# Designing a minibinder against a Thermotogae protein

The target is the dinitrogenase iron-molybdenum cofactor biosynthesis domain-containing protein from Thermotogae.

Target sequence: MMKIAFGTKDGVHLNDEHFGHSELYVVYEYDGENFKKVEEIKNPYAETHMHAKVEEILEFLGHCKVWVGLSMGKGSMIKLDKLGYKPIIVESETVEDAMEELRFILAGEVEE

Starting minibinder: RRKNMTKEEKKEKIRKYIENWTRVFIELIKEDDDDDDDEDNKEIIKIFIRYIEHLLKLLIKLQ

Backbone model:
Amino acid sequence: MMKIAFGTKDGVHLNDEHFGHSELYVVYEYDGENFKKVEEIKNPYAETHMHAKVEEILEFLGHCKVWVGLSMGKGSMIKLDKLGYKPIIVESETVEDAMEELRFILAGEVEE
Amino acid sequence: RRKNMTKEEKKEKIRKYIENWTRVFIELIKEDDDDDDDEDNKEIIKIFIRYIEHLLKLLIKLQ
């Protein structure tokens, strides 16, 4: 029931810069046991700035309460947390490996 | 897949994630952007505490 957005280069590899600079956001649905891919969203702001701001990303990721990437700025994390979103920074290079990390981080915490 | 990990392997993974989160949050606190760093650091510390509390609860469940 939880929707998780991954900031990626290509749908497989996590973006190695700021989450807002991702080329393709991949959305998975997580029920506490299994992940199911449900969306791929091309970043509409990829070519206008070095990275999209939180407010801009919310226009197309506002339905995803968990945002996962390799890097996020301090201000972005604070804004997301205050808005009820869960920003998570992982050390995994791929979406698949990040999902395994998330099993531990999100265990018992399938939130609205 | 990794679903057949032992209890001790799960505990070790959680300890590693606590280490990683600590490192991430220390680096965020060290970012010296502007005069607002003290207030931002208070907010980052709140987020850090919440995440660590969650991971510690998982360790307790694996006792």

However plausible, all structures and binding effects described here are computed, not measured.

## Helix 1 and the surface around target F104

Trial 1 changes K to A at position 10, in the binder's helix 1, and is predicted to be harmless. The lysine rests against target F104, which alanine hardly reaches, so this contact seems dispensable. The starting design is retained.

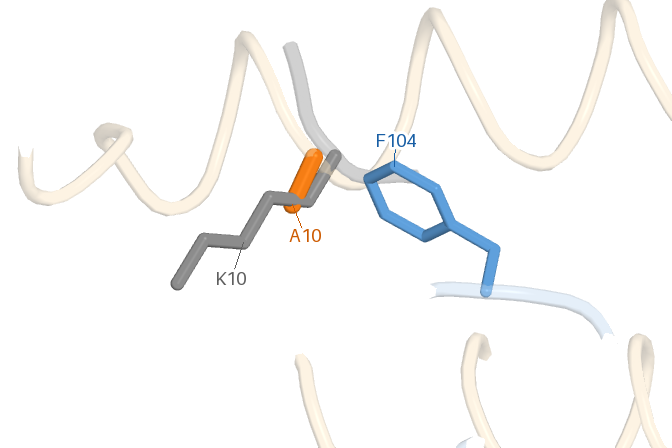
K to A at position 10 beside target F104, with the old side chain gray, the new one orange and the target blue. Dashes in these pictures mark polar contacts in a single prediction; the text goes by what most predictions agree on, which may be fewer bonds.

Trial 2 combines R to Q at position 1, Y to F at position 17 and E to Q at position 31. Predicted affinity is essentially unchanged, and none is kept. Binder F17 still meets target E101 and F104 and adds I105, suggesting that the hydroxyl is unnecessary. In the binder's loops, position 31 loses a backbone hydrogen bond to target K74, while position 1 stays unengaged.

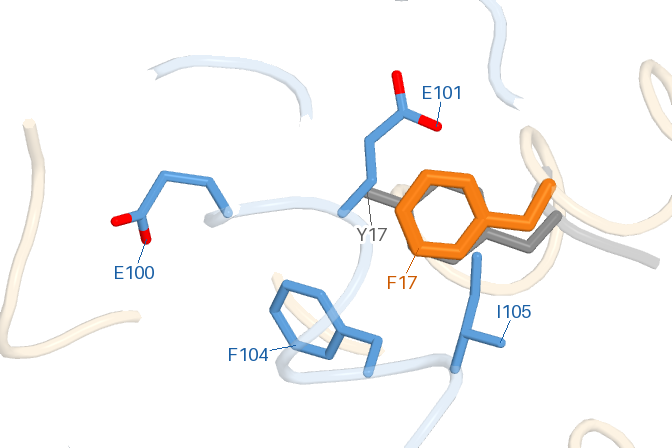
Y to F at position 17, with target E101, F104 and I105.

Trial 3 makes N to F at position 20 and, in helix 2, H to G at position 54 and K to R at position 61. The variant is predicted to bind more tightly and becomes the best design so far. Where asparagine met only target E91, the ring also covers I89 and V90. This added nonpolar contact may outweigh the histidine's lost hydrogen bonds to target I105, A107 and E109, although no substitution is tested alone. Binder R61 only grazes the target.

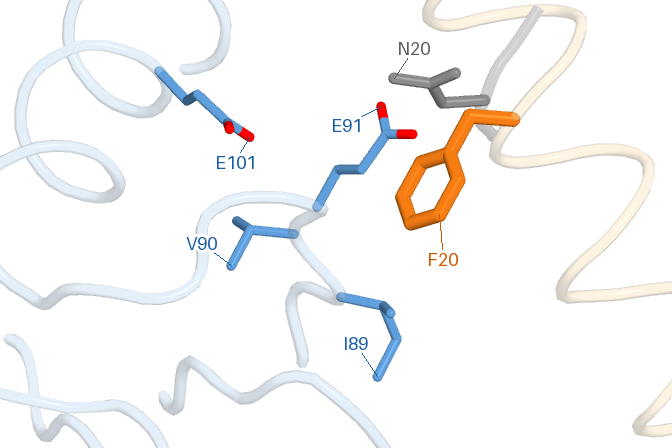
N to F at position 20, with target I89, V90 and E91.

## Helix 2 and the target helix bearing K74

Trial 4 introduces E to P at position 43, I to Q at position 47 and R to K at position 61, and predicted affinity is far lower. Binder E43 and I47 had covered target M77, I78, D81 and K82 between them. The variant cannot be placed reliably, but proline could distort helix 2, and glutamine may suit this partly nonpolar patch poorly.

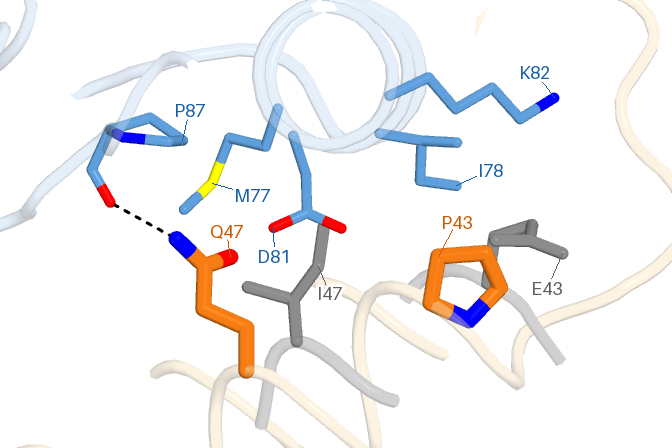
I to Q at position 47 and E to P at position 43, with target M77, I78, D81 and K82.

In trial 5, F to I at position 25, D to F at position 34 and L to N at position 58 are together predicted to be very harmful. Previously, binder F25 lay against target M77, binder L58 brushed target F104 and G108, and loop position 34 had no lasting partner. Without a dependable model of the new complex, the cause remains open.

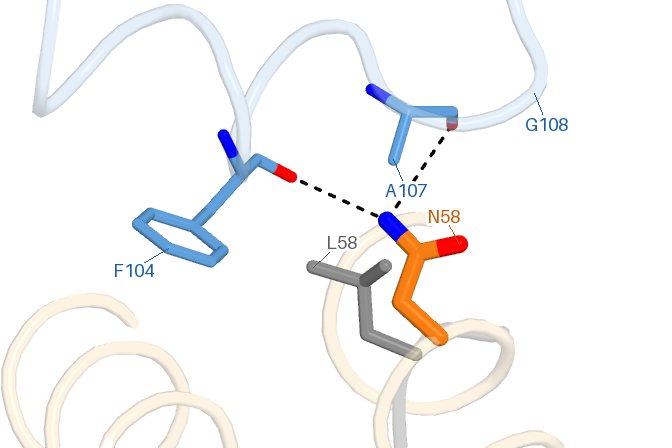
L to N at position 58, with target F104, A107 and G108.

Trial 6 pairs I to R at position 14 with I to L at position 44, and the variant is predicted to bind far more weakly. The isoleucines had contacted target F104 and target K74 and I78, respectively. No trustworthy arrangement emerges, though replacing a hydrocarbon with a charge at position 14 is the more drastic change.

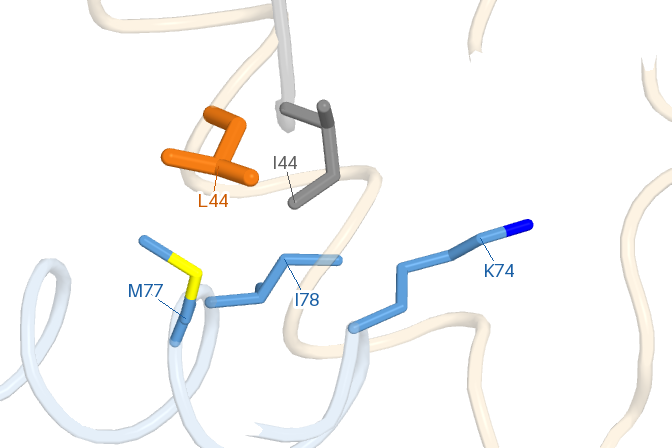
I to L at position 44, overlaid on the earlier design's pose, with target K74, M77 and I78.

Trial 7 changes N to E at position 41, I to W at position 44 and L to W at position 58. Predicted affinity is lower. Binder W44 adds target M77, and binder W58 settles against target F104 and G108, but binder positions 41 and 28 lose their hydrogen bonds to target K74. The extra bulk apparently fails to compensate.

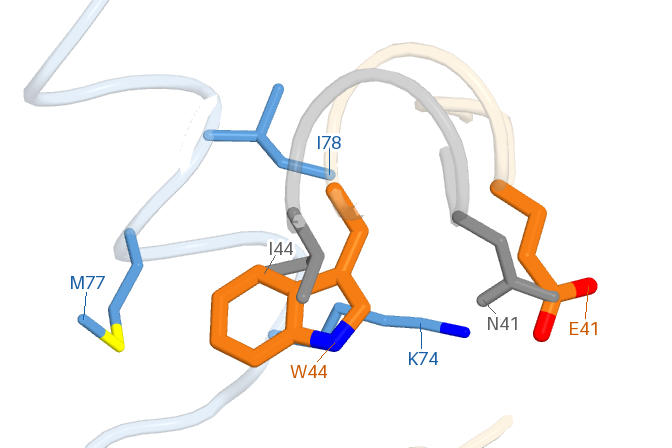
I to W at position 44 and N to E at position 41, with target K74, M77 and I78.

Trial 8, with F to V at position 20, E to Y at position 31 and I to N at position 47, is predicted to be very harmful. The replaced residues had touched target I89 to E91, K74, and the M77 patch, respectively, and the new contacts are too uncertain to describe. As in trial 4, a polar residue at position 47 may contribute. The trial 3 variant remains the best design so far.

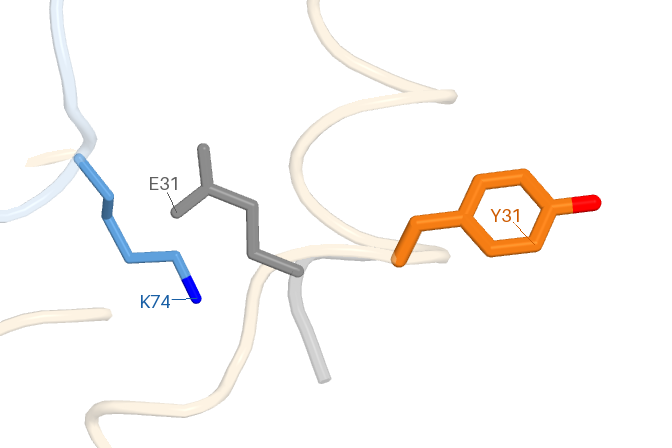
E to Y at position 31, overlaid on the earlier design's pose, with target K74.

## The target's I89 strand and neighbouring F104

Trial 9 makes W to Q at position 21 and I to L at position 44. Predicted affinity is higher, and both are carried forward. In helix 1, glutamine preserves tryptophan's hydrogen bond to the target I89 backbone but releases target I105, which binder Y51 now contacts. A smaller donor may let the helices settle differently. Binder L44 touches only target K74, and its acceptance here points to arginine as the likelier problem in trial 6.

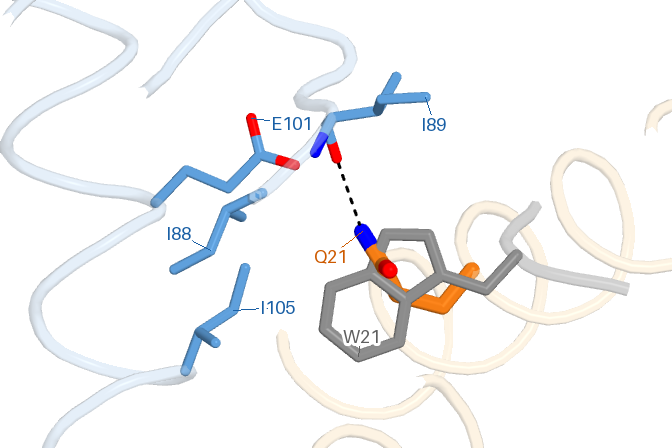
W to Q at position 21, with target I88, I89 and I105.

With R to K at position 2, I to E at position 14 and E to L at position 31, the trial 10 variant is predicted to bind far more weakly. Binder E14 largely loses isoleucine's contact with target F104, while binder L31 gains a backbone hydrogen bond to target K74 and position 2 stays free. Either charge at position 14 has now accompanied a large setback, suggesting a need for a nonpolar side chain.

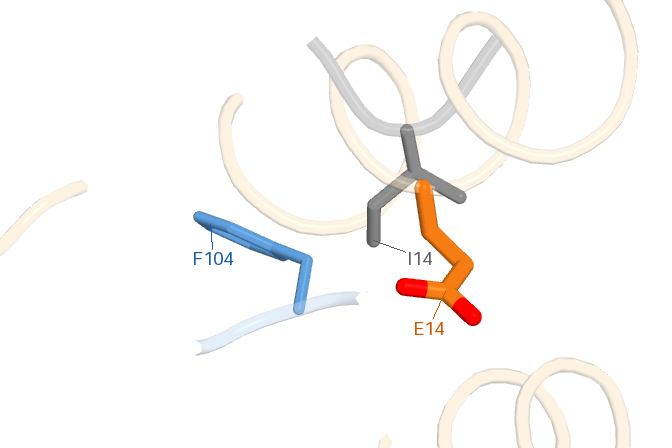
I to E at position 14, with target F104.

Trial 11 introduces R to S at position 1, R to I at position 2 and K to R at position 57. The set is predicted to be helpful and is kept. Binder I2 lies against target R103 and F104, where arginine had no stable contact, while binder M5 leaves that ring. Binder R57 gains a hydrogen bond to the target G108 backbone, and binder S1 merely skims target E100. Either end of the chain could supply the benefit.

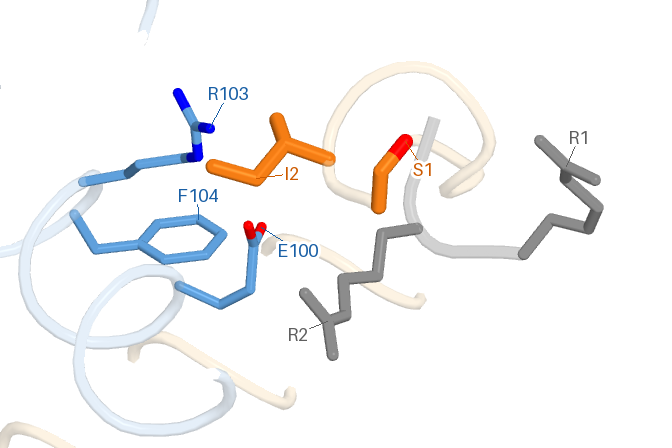
R to I at position 2 and R to S at position 1, with the old binder overlaid on the new pose beside target E100, R103 and F104.

Trial 12 changes Q to W at position 21 and V to M at position 24, giving far lower predicted affinity. Both positions still engage target I89, and tryptophan regains target I105, but binder F48 leaves target M77 and binder R50 loses a salt bridge to target E109. Because earlier designs accommodate tryptophan, the combined bulk may be what disturbs helix 2.

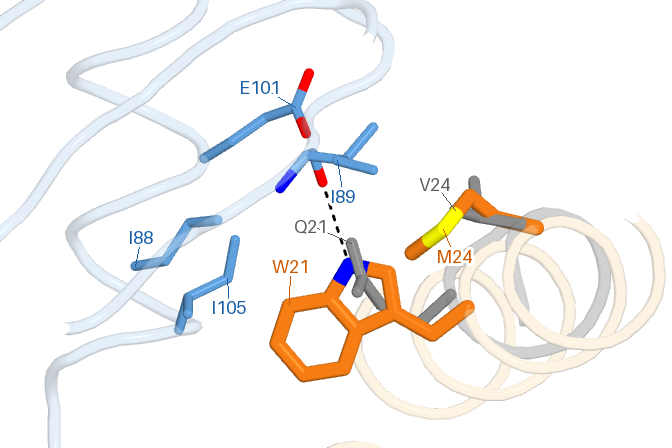
Q to W at position 21 and V to M at position 24, with target I88, I89 and I105.

In trial 13, F to Y at position 20 is predicted to be harmless, with no clear gain. Tyrosine keeps target V90 and E91 but not I89, while binder Y17 also reaches target E91. Either ring seems adequate, and phenylalanine stays.

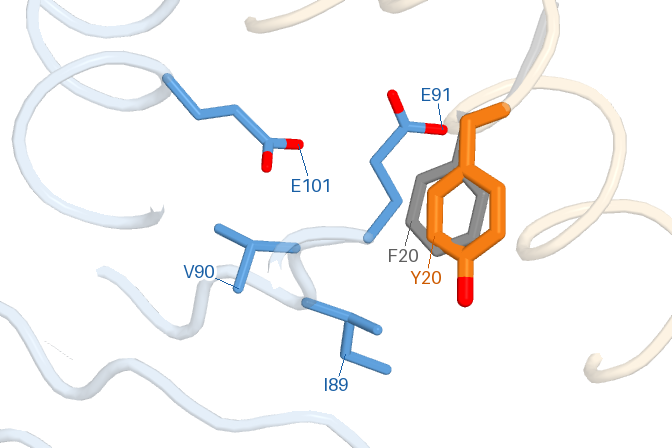
F to Y at position 20, with target I89, V90 and E91.

## Target E109 and the binder's acidic loop

Trial 14 changes Y to R at position 51, in helix 2. The variant is predicted to bind more tightly and becomes the best design so far. Arginine retains the hydrogen bond to the target P87 backbone and the packing against target I88, I105 and E109, while adding a salt bridge to that glutamate. Its long chain probably replaces much of the ring's surface while supplying a complementary charge.

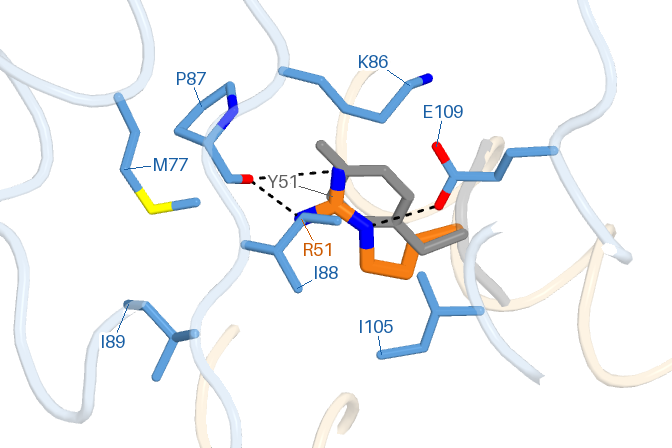
Y to R at position 51, with target P87, I88, I105 and E109.

Trial 15, D to T at position 35, leaves predicted affinity about the same and is not adopted. Neither residue engages the target steadily from this loop between the helices, which probably explains the indifference.

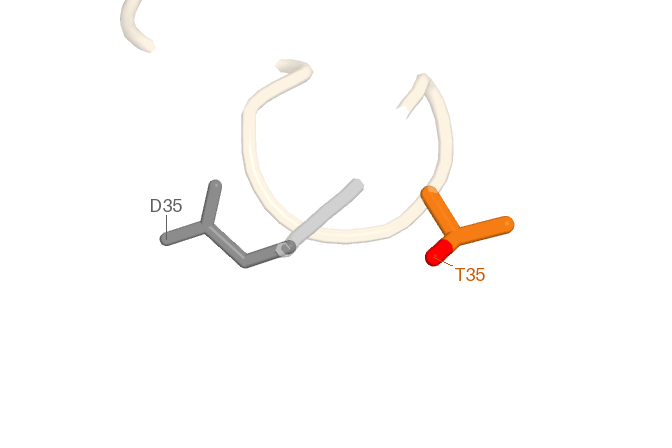
D to T at position 35, with the old binder overlaid on the new pose and no target residue near enough to draw.

Trial 16 combines R to M at position 50, R to D at position 51 and L to M at position 55, and is predicted to be very harmful. The arginines' salt bridges to target D81 and E109 disappear, as does the hydrogen bond to target P87, whereas binder M55 maintains contact with target F104 and I105. Lost charge pairing is a likely cause, perhaps worsened by repulsion between aspartate and target E109.

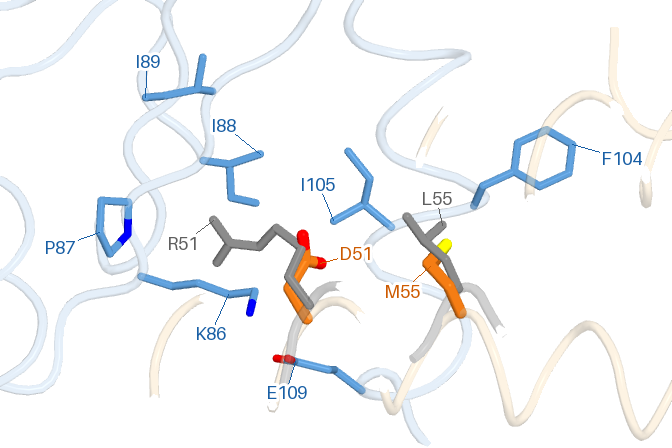
R to D at position 51 and L to M at position 55, with target P87, F104, I105 and E109.

## The interface as a whole

The best design overall comes from trial 14 and includes the substitutions of trials 3, 9 and 11. It is predicted to bind far more tightly than the start, through a confidently modelled interface.

Final sequence: SIKNMTKEEKKEKIRKYIEFQTRVFIELIKEDDDDDDDEDNKELIKIFIRRIEGLLRLLIRLQ

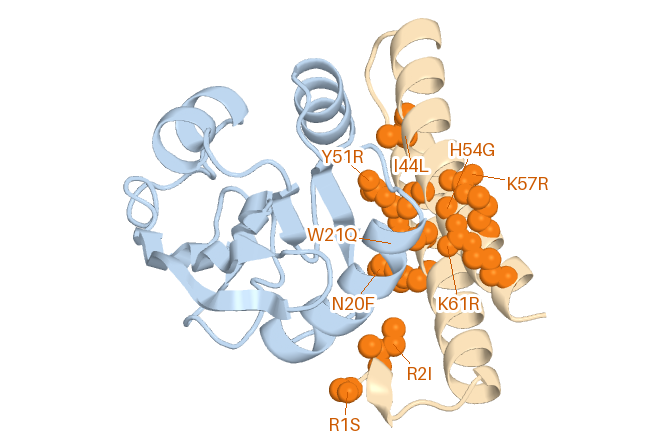
The final complex, with the target pale blue, the binder pale orange and side chains that differ from the start as orange spheres.

The predictions favor a binder that surrounds target F104 with nonpolar surface, here from positions 2, 5, 14, 17, 55 and 58. Along target I89 to E91, they favor an aromatic ring at binder position 20, a hydrogen bond donor such as glutamine at 21 and a compact valine at 24. The clearest single preference is arginine at position 51, which links the target P87 backbone to target E109. Binder R50 pairs with target D81, and binder R57 reaches the target G108 backbone. Against the target's K74 helix, the favored arrangement has hydrogen bonding from binder N41 and hydrophobic residues at 44, 47 and 48.

The predictions disfavor charge at binder position 14, combined bulk at 21 and 24, proline at 43, polar residues at 47 and removal of the arginines at 50 and 51, although each of these warnings rests on substitutions made in combination.